Designing a minibinder against a phage gp6-like head-tail connector protein

The chemical problem at this site is that hydrophobic side chains sit among carboxylates, on helices and adjoining loops. A binder has to cover nonpolar surface without stranding charges away from water. The target is a phage gp6-like head-tail connector protein from Bacillota, possibly one domain of it.

Target sequence: MTTKETVLQILESWLGYDAISDINIIEYMIDAETQHILNDINQKELPSELQHVLVYRVIGSYITTNKNKLIEADGEMASSIKMGDTEVQFKGTDKASRLQELDTALSGYGRGDLACFRRLRW

Starting binder, 87 residues: NLPPNEIVFELNLKPDDEDFPFIMRMMLRRVRRTAKKEGTATVVIKNRGKTRTFTFSKDDSSRDIIRRLLSAFLDKVDDSDVDKVLQ

In silico complex, binder last:
């Protein structure tokens, strides 16, 4: 299953939202986030251990960019979301506040994970 | 302001795109979820300058739904096309 397929499935699972019409934009976001991570860790290829970091950062970027559209959409958000050891129990009662909570939780996801794979430059 | 049973897909999708079967399966899931909730689902597919509209009920099989949705992208739909989507 490709990275874009995983992103689309997670958006549907978490938000009840089909992002199929944005698949090309999501592919661009995947490419951009991949390059950001590679630059951060000073490597040419993404370690498989960081694939989940890429996925969650892409989802965060999608939510940030498309927040108004997601607020207006009919889909129901999951009541809680688990990302590895982190669980988000939504405190807000409306979709806008819950999306903001999720956006905050995804901001800079995996910073510690990236540090474990960073190569030094000479 | 769409009726609650109406789904609009705005796409730029070709049948030979590598993610075509995956996108068809996601469309199926959305259609079935809506038809189950609302009794029917009206699907408008806008793709590459063409518009196609379908109505489904909660009792339509996944195979029948996919066959009809595929007709928005293929000139002729046979059982192998449906099988590729449904695995």
């Amino acid at each position: 299953m490709t990275t874009k397929e995983t992103v689309l499935q997670i958006l549907e699972s978490w938000l009840g939202y089909d992002a199929i019409s944005d698949i090309n934009i999501i592919e661009y976001m995947i490419d951009a986030e991949t390059q950001h991570i590679l630059n951060d860790i000073n490597q040419k290829e993404l370690p498989s251990e960081l694939q989940h970091v890429l996925v969650y950062r892409v989802i965060g970027s999608y939510i940030t960019t498309n927040k108004n559209k997601l607020i207006e959409a009919d889909g129901e958000m999951a009541s809680s979301i688990k990302m590895g050891d982190t669980e988000v129990q939504f405190k807000g009662t409306d979709k806008a506040s819950r999306l903001q909570e999720l956006d905050t939780a995804l901001s800079g996801y995996g910073r510690g994970d990236l540090a474990c794979f960073r190569r030094l430059r000479w | 302001n769409l009726p609650p049973n109406e789904i609009v897909f705005e796409l730029n999708l070709k049948p030979d795109d590598e993610d075509f079967p995956f996108i068809m399966r996601m469309m199926l899931r959305r259609v079935r979820r809506t038809a189950k909730k609302e009794g029917t689902a009206t699907v408008v597919i806008k793709n590459r300058g063409k518009t196609r509209t379908f109505t489904f009920s909660k009792d339509d099989s996944s195979r029948d739904i996919i066959r009809r949705l595929l007709s928005a992208f293929l000139d002729k739909v046979d059982d192998s096309d449906v099988d590729k989507v449904l695995q």

All structures and binding effects here are computed predictions, and none is measured.

The binder starts out using its first strand and first helix. On the strand, F9 and L11 lie against target I20. On the helix, F22, I23 and M26 supply packing, while D19, R29, R30 and R33 form salt bridges. Each mutant is compared with the parent, meaning the best design so far.

1. On the matter of E18V, predicted binding suffers. Binder E18 is a loop residue with no steady target contact, yet with valine there the model cannot place the binder confidently. The contacts don't explain this, and the starting design remains the parent.

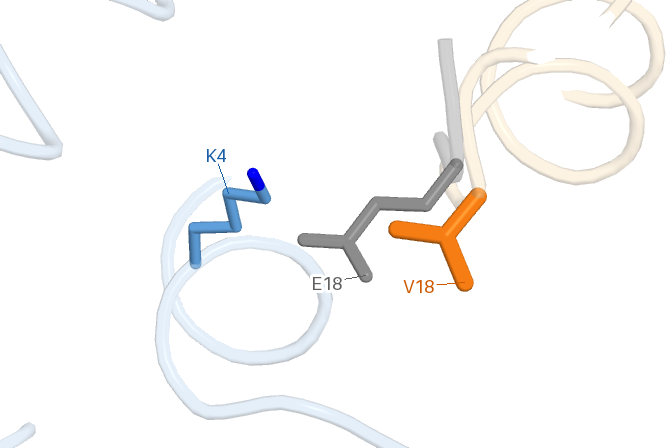
E18V near target K4, with the old side chain in gray, the new one in orange and target residues in blue. Throughout, dashed lines are the polar contacts of just the one model drawn; only those that persist from model to model count as bonds in the text.

2. Introduce R30I and what you get is a decline in predicted binding. R30, on the binder helix, makes a salt bridge with target D18. Isoleucine can neither match that charge nor donate a side-chain hydrogen bond, which may be why no reliable pose emerges.

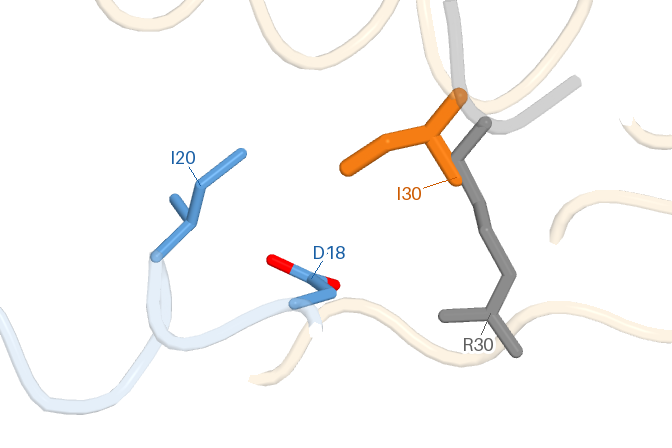
R30I with target D18 and I20.

3. In terms of modelled binding, L11A makes the binder inferior to the parent. The strand's L11 rests on target I20, whereas the alanine mutant has no trustworthy placement. A lone methyl group is probably too small to cover the isoleucine.

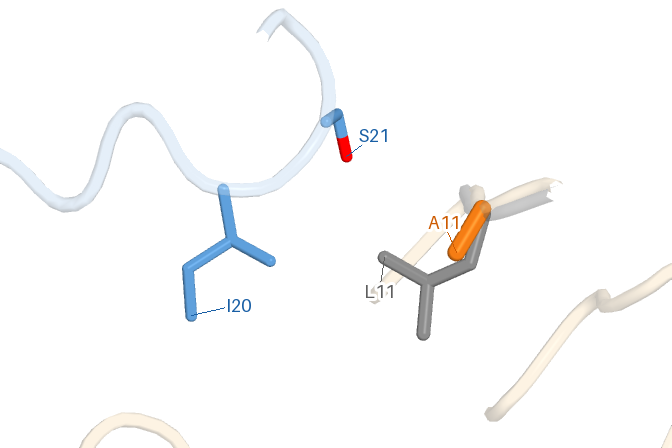
L11A overlaid on the parent's pose, with target I20 and S21.

4. Here I23E lowers predicted binding. The binder's helical I23 packs against both I20 and I23 of the target. Glutamate would bring a charge into that greasy contact on an already acidic surface, a plausible reason the docking becomes uncertain.

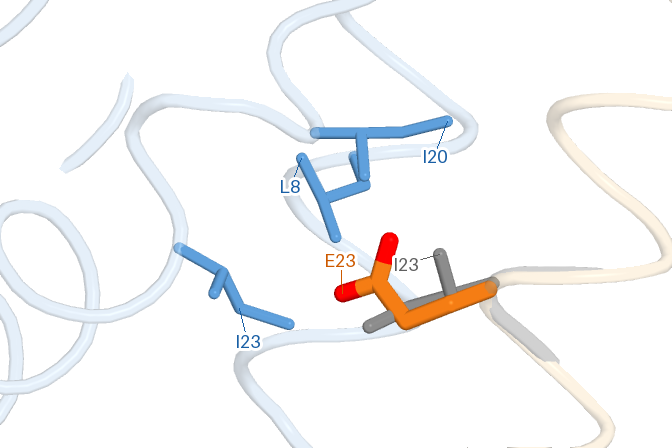
I23E overlaid on the parent's pose, with target L8, I20 and I23.

5. Looking at I23P, the computed binding verdict is unfavorable, and again no pose is convincing. Proline offers less reach toward the two target isoleucines and lacks the backbone NH a helix uses. Both substitutions suggest that this position needs its hydrophobic bulk.

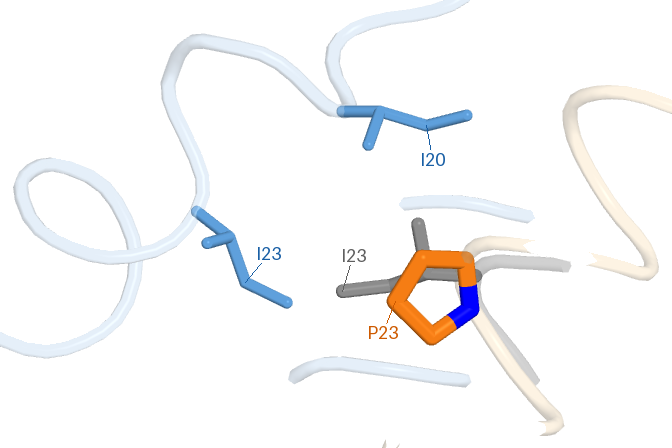
I23P overlaid on the parent's pose, with target I20 and I23.

6. Adding L11V to the binder should make binding much tighter, according to the model. Valine keeps leucine's contact with target I20, and the binder helix gains packing, D19 against target E5 and M26 against target D18. Beta-branched residues suit strands, so valine may seat the binder better while retaining enough of the bulk that alanine lacks. This mutant becomes the parent.

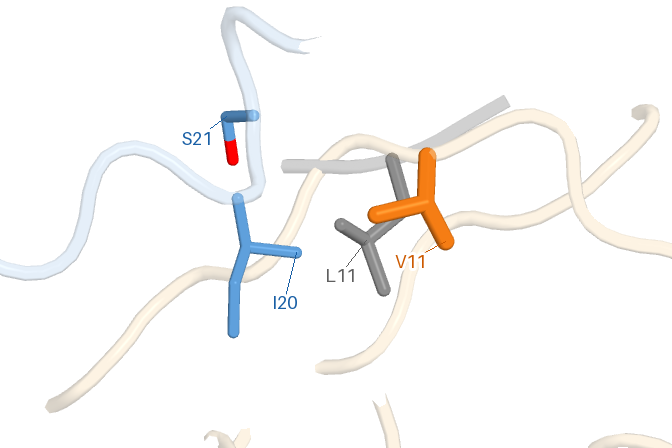
L11V with target I20 and S21.

7. On the matter of M27D, predicted binding suffers badly. In the new parent, M27 on the binder helix also leans on target I20. Aspartate replaces a flexible nonpolar chain with a short charged one, likely a poor neighbor for isoleucine, and the model finds no dependable arrangement.

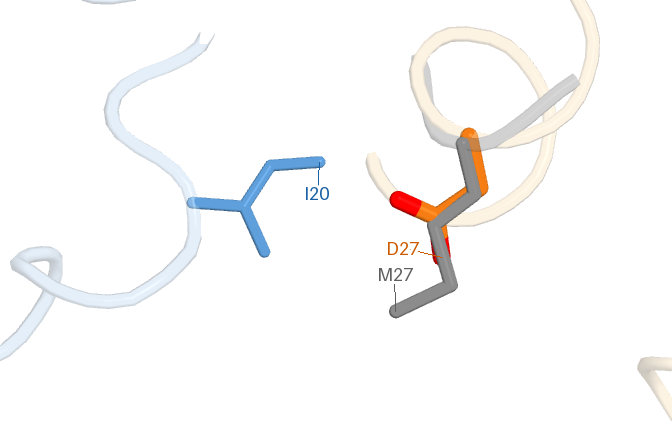
M27D overlaid on the parent's pose, with target I20.

8. Introduce R33H and what you get is a steep decline in computed binding. R33, farther along the binder helix, pairs with target E12. Histidine is shorter and mostly neutral, so it probably cannot sustain the salt bridge, and the pose becomes doubtful.

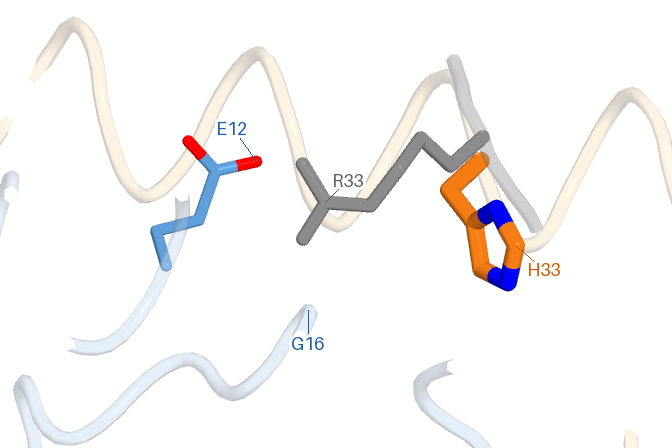
R33H with target E12 and G16.

9. In terms of predicted binding, F22Y makes the binder far inferior to the parent. F22 extends from the binder helix onto target E5 and L8. Tyrosine adds only a hydroxyl, yet the complex is no longer modelled with confidence. Perhaps the ring's tip has no room or partner for a polar group.

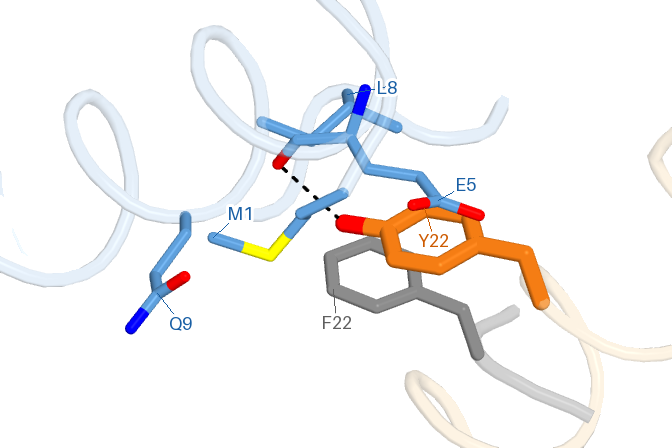
F22Y with target M1, E5, L8 and Q9.

10. Here R30N sharply lowers predicted binding. The parent's R30 both packs against target D18 and pairs with its charge, while the asparagine mutant lacks a credible pose. With isoleucine also unfavorable, the likely requirement is arginine's reach and charge, which polarity alone does not replace.

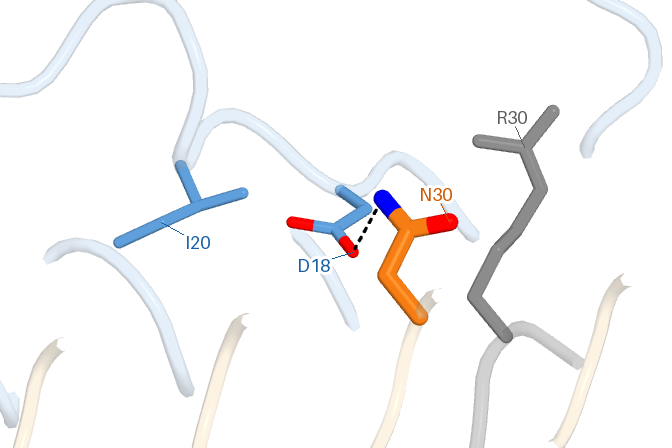
R30N with target D18 and I20.

11. Looking at F9Y, the computed binding verdict is favorable. On the binder strand, phenylalanine packs against target I20. Tyrosine preserves that and adds packing and a hydrogen bond to target D18, so this hydroxyl appears to have a useful partner. The gain comes even though binder D19 now sits close to the like charge of target E5. F9Y joins L11V in the parent.

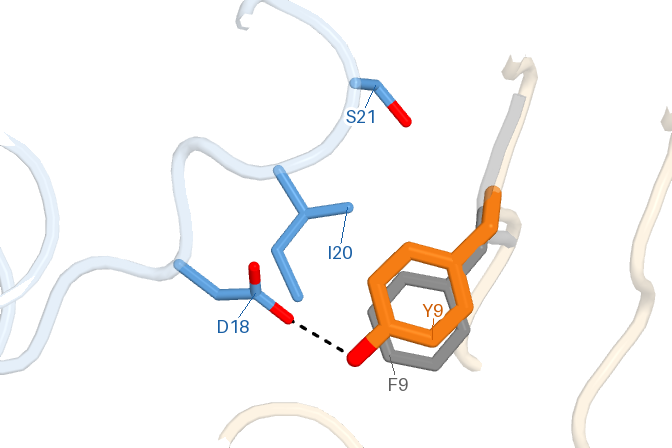
F9Y with target D18, I20 and S21.

12. Adding E10K to the binder should make little difference to predicted binding. This strand position has a backbone hydrogen bond with target S21, and lysine retains it. A main-chain contact can survive a charge reversal, which likely explains the tie. The parent keeps E10.

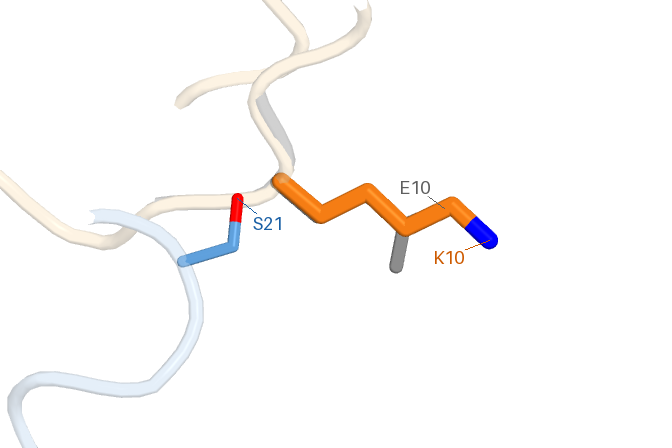
E10K with target S21.

13. On the matter of E18Q, modelled binding is essentially unaffected. In this parent the binder's loop glutamate only grazes target T2 and E5, as does glutamine. The charge seems dispensable, although the valine result in the starting design warns against assuming that anything fits. E18 stays.

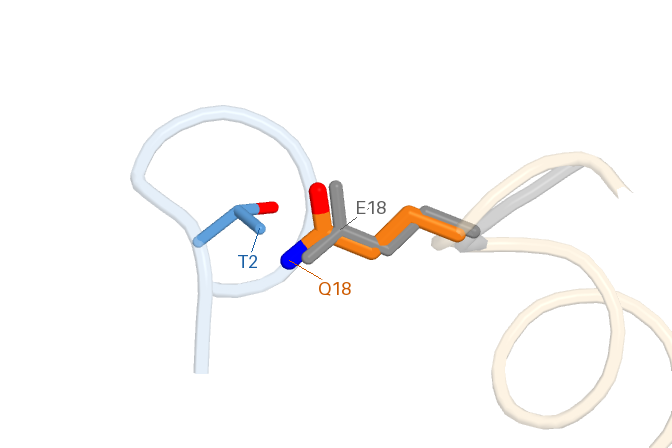
E18Q with target T2.

14. Introduce P4Q and what you get is no real shift in predicted binding. Either residue, in a loop near the binder's N-terminus, just brushes target D74. So marginal a contact probably contributes little, and the mutation is not kept.

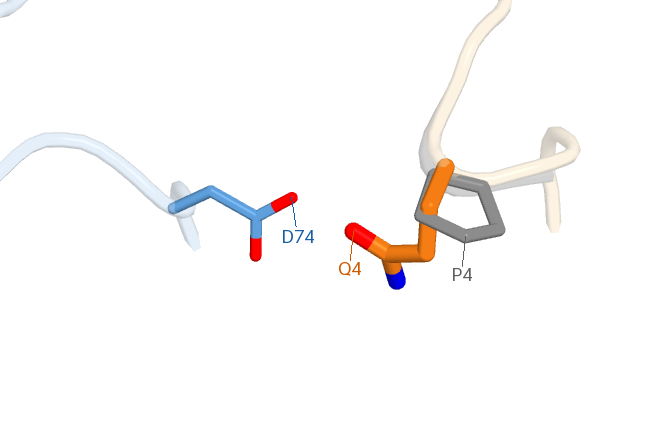
P4Q with target D74.

15. In terms of computed binding, F22L makes the binder inferior to the parent. Leucine still touches target E5 but trades L8 for Q9. The like-charge approach to target E5 also passes from binder D19 to binder E18. Leucine is hydrophobic, but apparently cannot reproduce the ring's fit against L8.

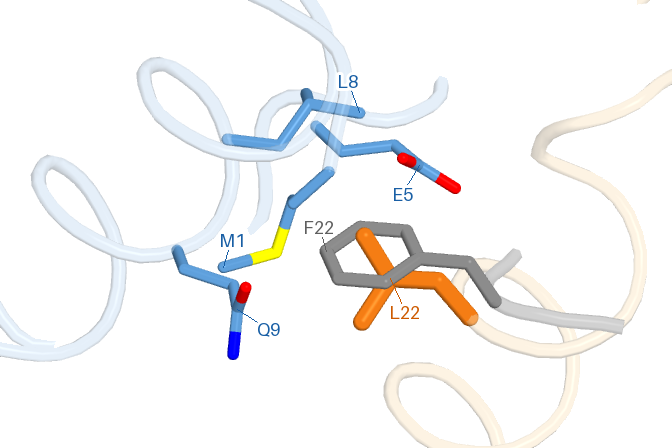
F22L with target M1, E5, L8 and Q9.

16. Here E10Q keeps predicted binding about steady. The backbone hydrogen bond to target S21 persists, as it does with lysine. Acidic, basic and neutral side chains perform alike, suggesting that the main chain does the work here. The parent is unchanged.

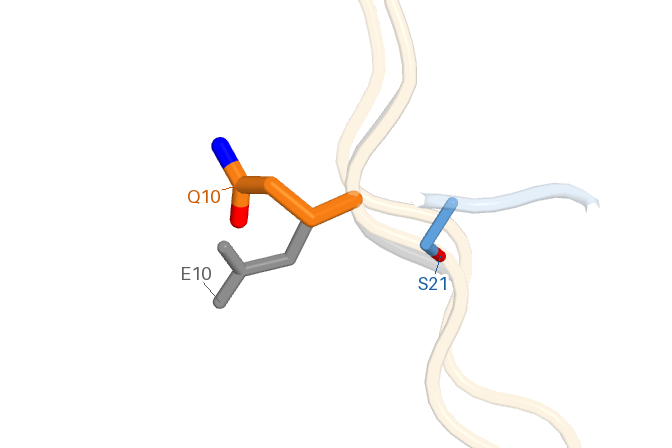
E10Q with target S21.

17. Looking at F22Q, the predicted binding verdict is strongly unfavorable. Glutamine packs against target M1 and E5 and hydrogen-bonds to the E5 backbone, but gives up L8. The new polar contact seems a poor exchange for covering that leucine.

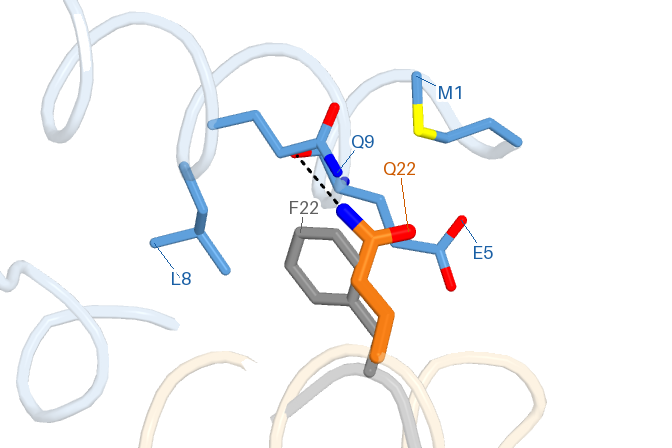
F22Q with target M1, E5, L8 and Q9.

18. Adding F22R to the binder should make binding much weaker in the model. Arginine touches target M1 and E5 and forms a salt bridge with E5. Binder D17 also gains a salt bridge to target K4, and binder D19 packs on target T2. However, position 22 leaves target L8 and binder M26 leaves target E12. The extra ion pairs apparently cannot pay for the lost packing.

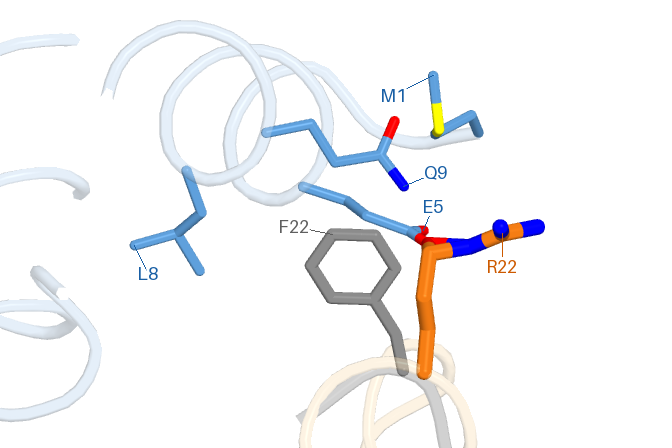
F22R with target M1, E5, L8 and Q9.

19. On the matter of F22D, predicted binding suffers heavily. Aspartate sits against target E5, like charge beside like charge, and misses L8. Binder M26 also loses target E12 and I20. Repulsion may add to the damage, but since arginine fares badly too, the missing nonpolar ring is the likelier common cause.

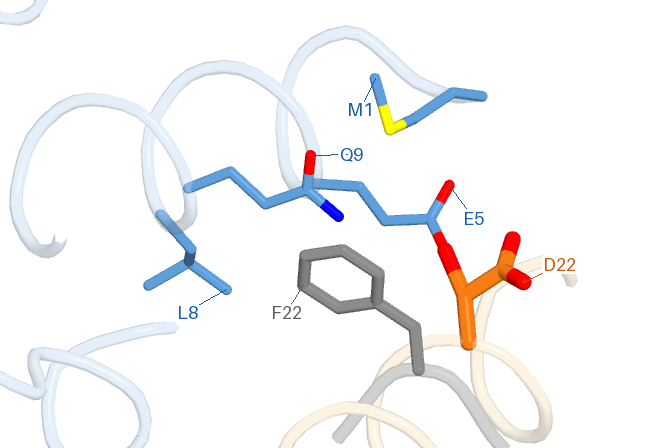
F22D with target M1, E5, L8 and Q9.

The best design overall is F9Y/L11V, with a confidently modelled interface and far better predicted binding than the starting design.

Final sequence: NLPPNEIVYEVNLKPDDEDFPFIMRMMLRRVRRTAKKEGTATVVIKNRGKTRTFTFSKDDSSRDIIRRLLSAFLDKVDDSDVDKVLQ

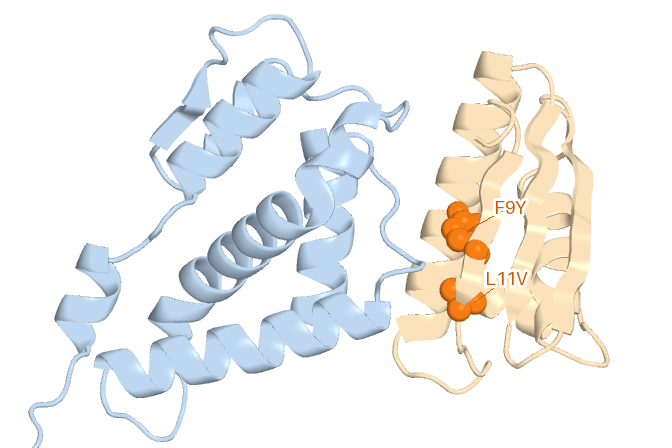
The final complex, with the target in pale blue, the binder in pale orange and the side chains that differ from the start as orange spheres.

The predictions favor a binder that surrounds target I20 with nonpolar surface, here from Y9, V11, I23, M26 and M27. On the strand, they prefer compact, branched valine at 11 and tyrosine at 9, which also hydrogen-bonds to target D18. On the helix, they favor phenylalanine at 22 against target L8, and hydrophobic side chains at 23 and 27.

Around that core, they favor long, positive side chains, with binder R30 meeting target D18 and binder R33 meeting target E12. The binder's R29 and D19 also form salt bridges, to target E12 and K4 respectively, but like M26 they are untested by mutation. Binder position 10 contributes through its backbone and tolerates lysine or glutamine, and positions 4 and 18 accept glutamine.

The changes to avoid, by these predictions, are acids at binder 23 or 27, proline at 23, alanine at 11, valine at 18, and shorter, neutral replacements for R30 or R33. At 22, every alternative tried is predicted to bind worse than phenylalanine, even those that add a hydrogen bond or salt bridge.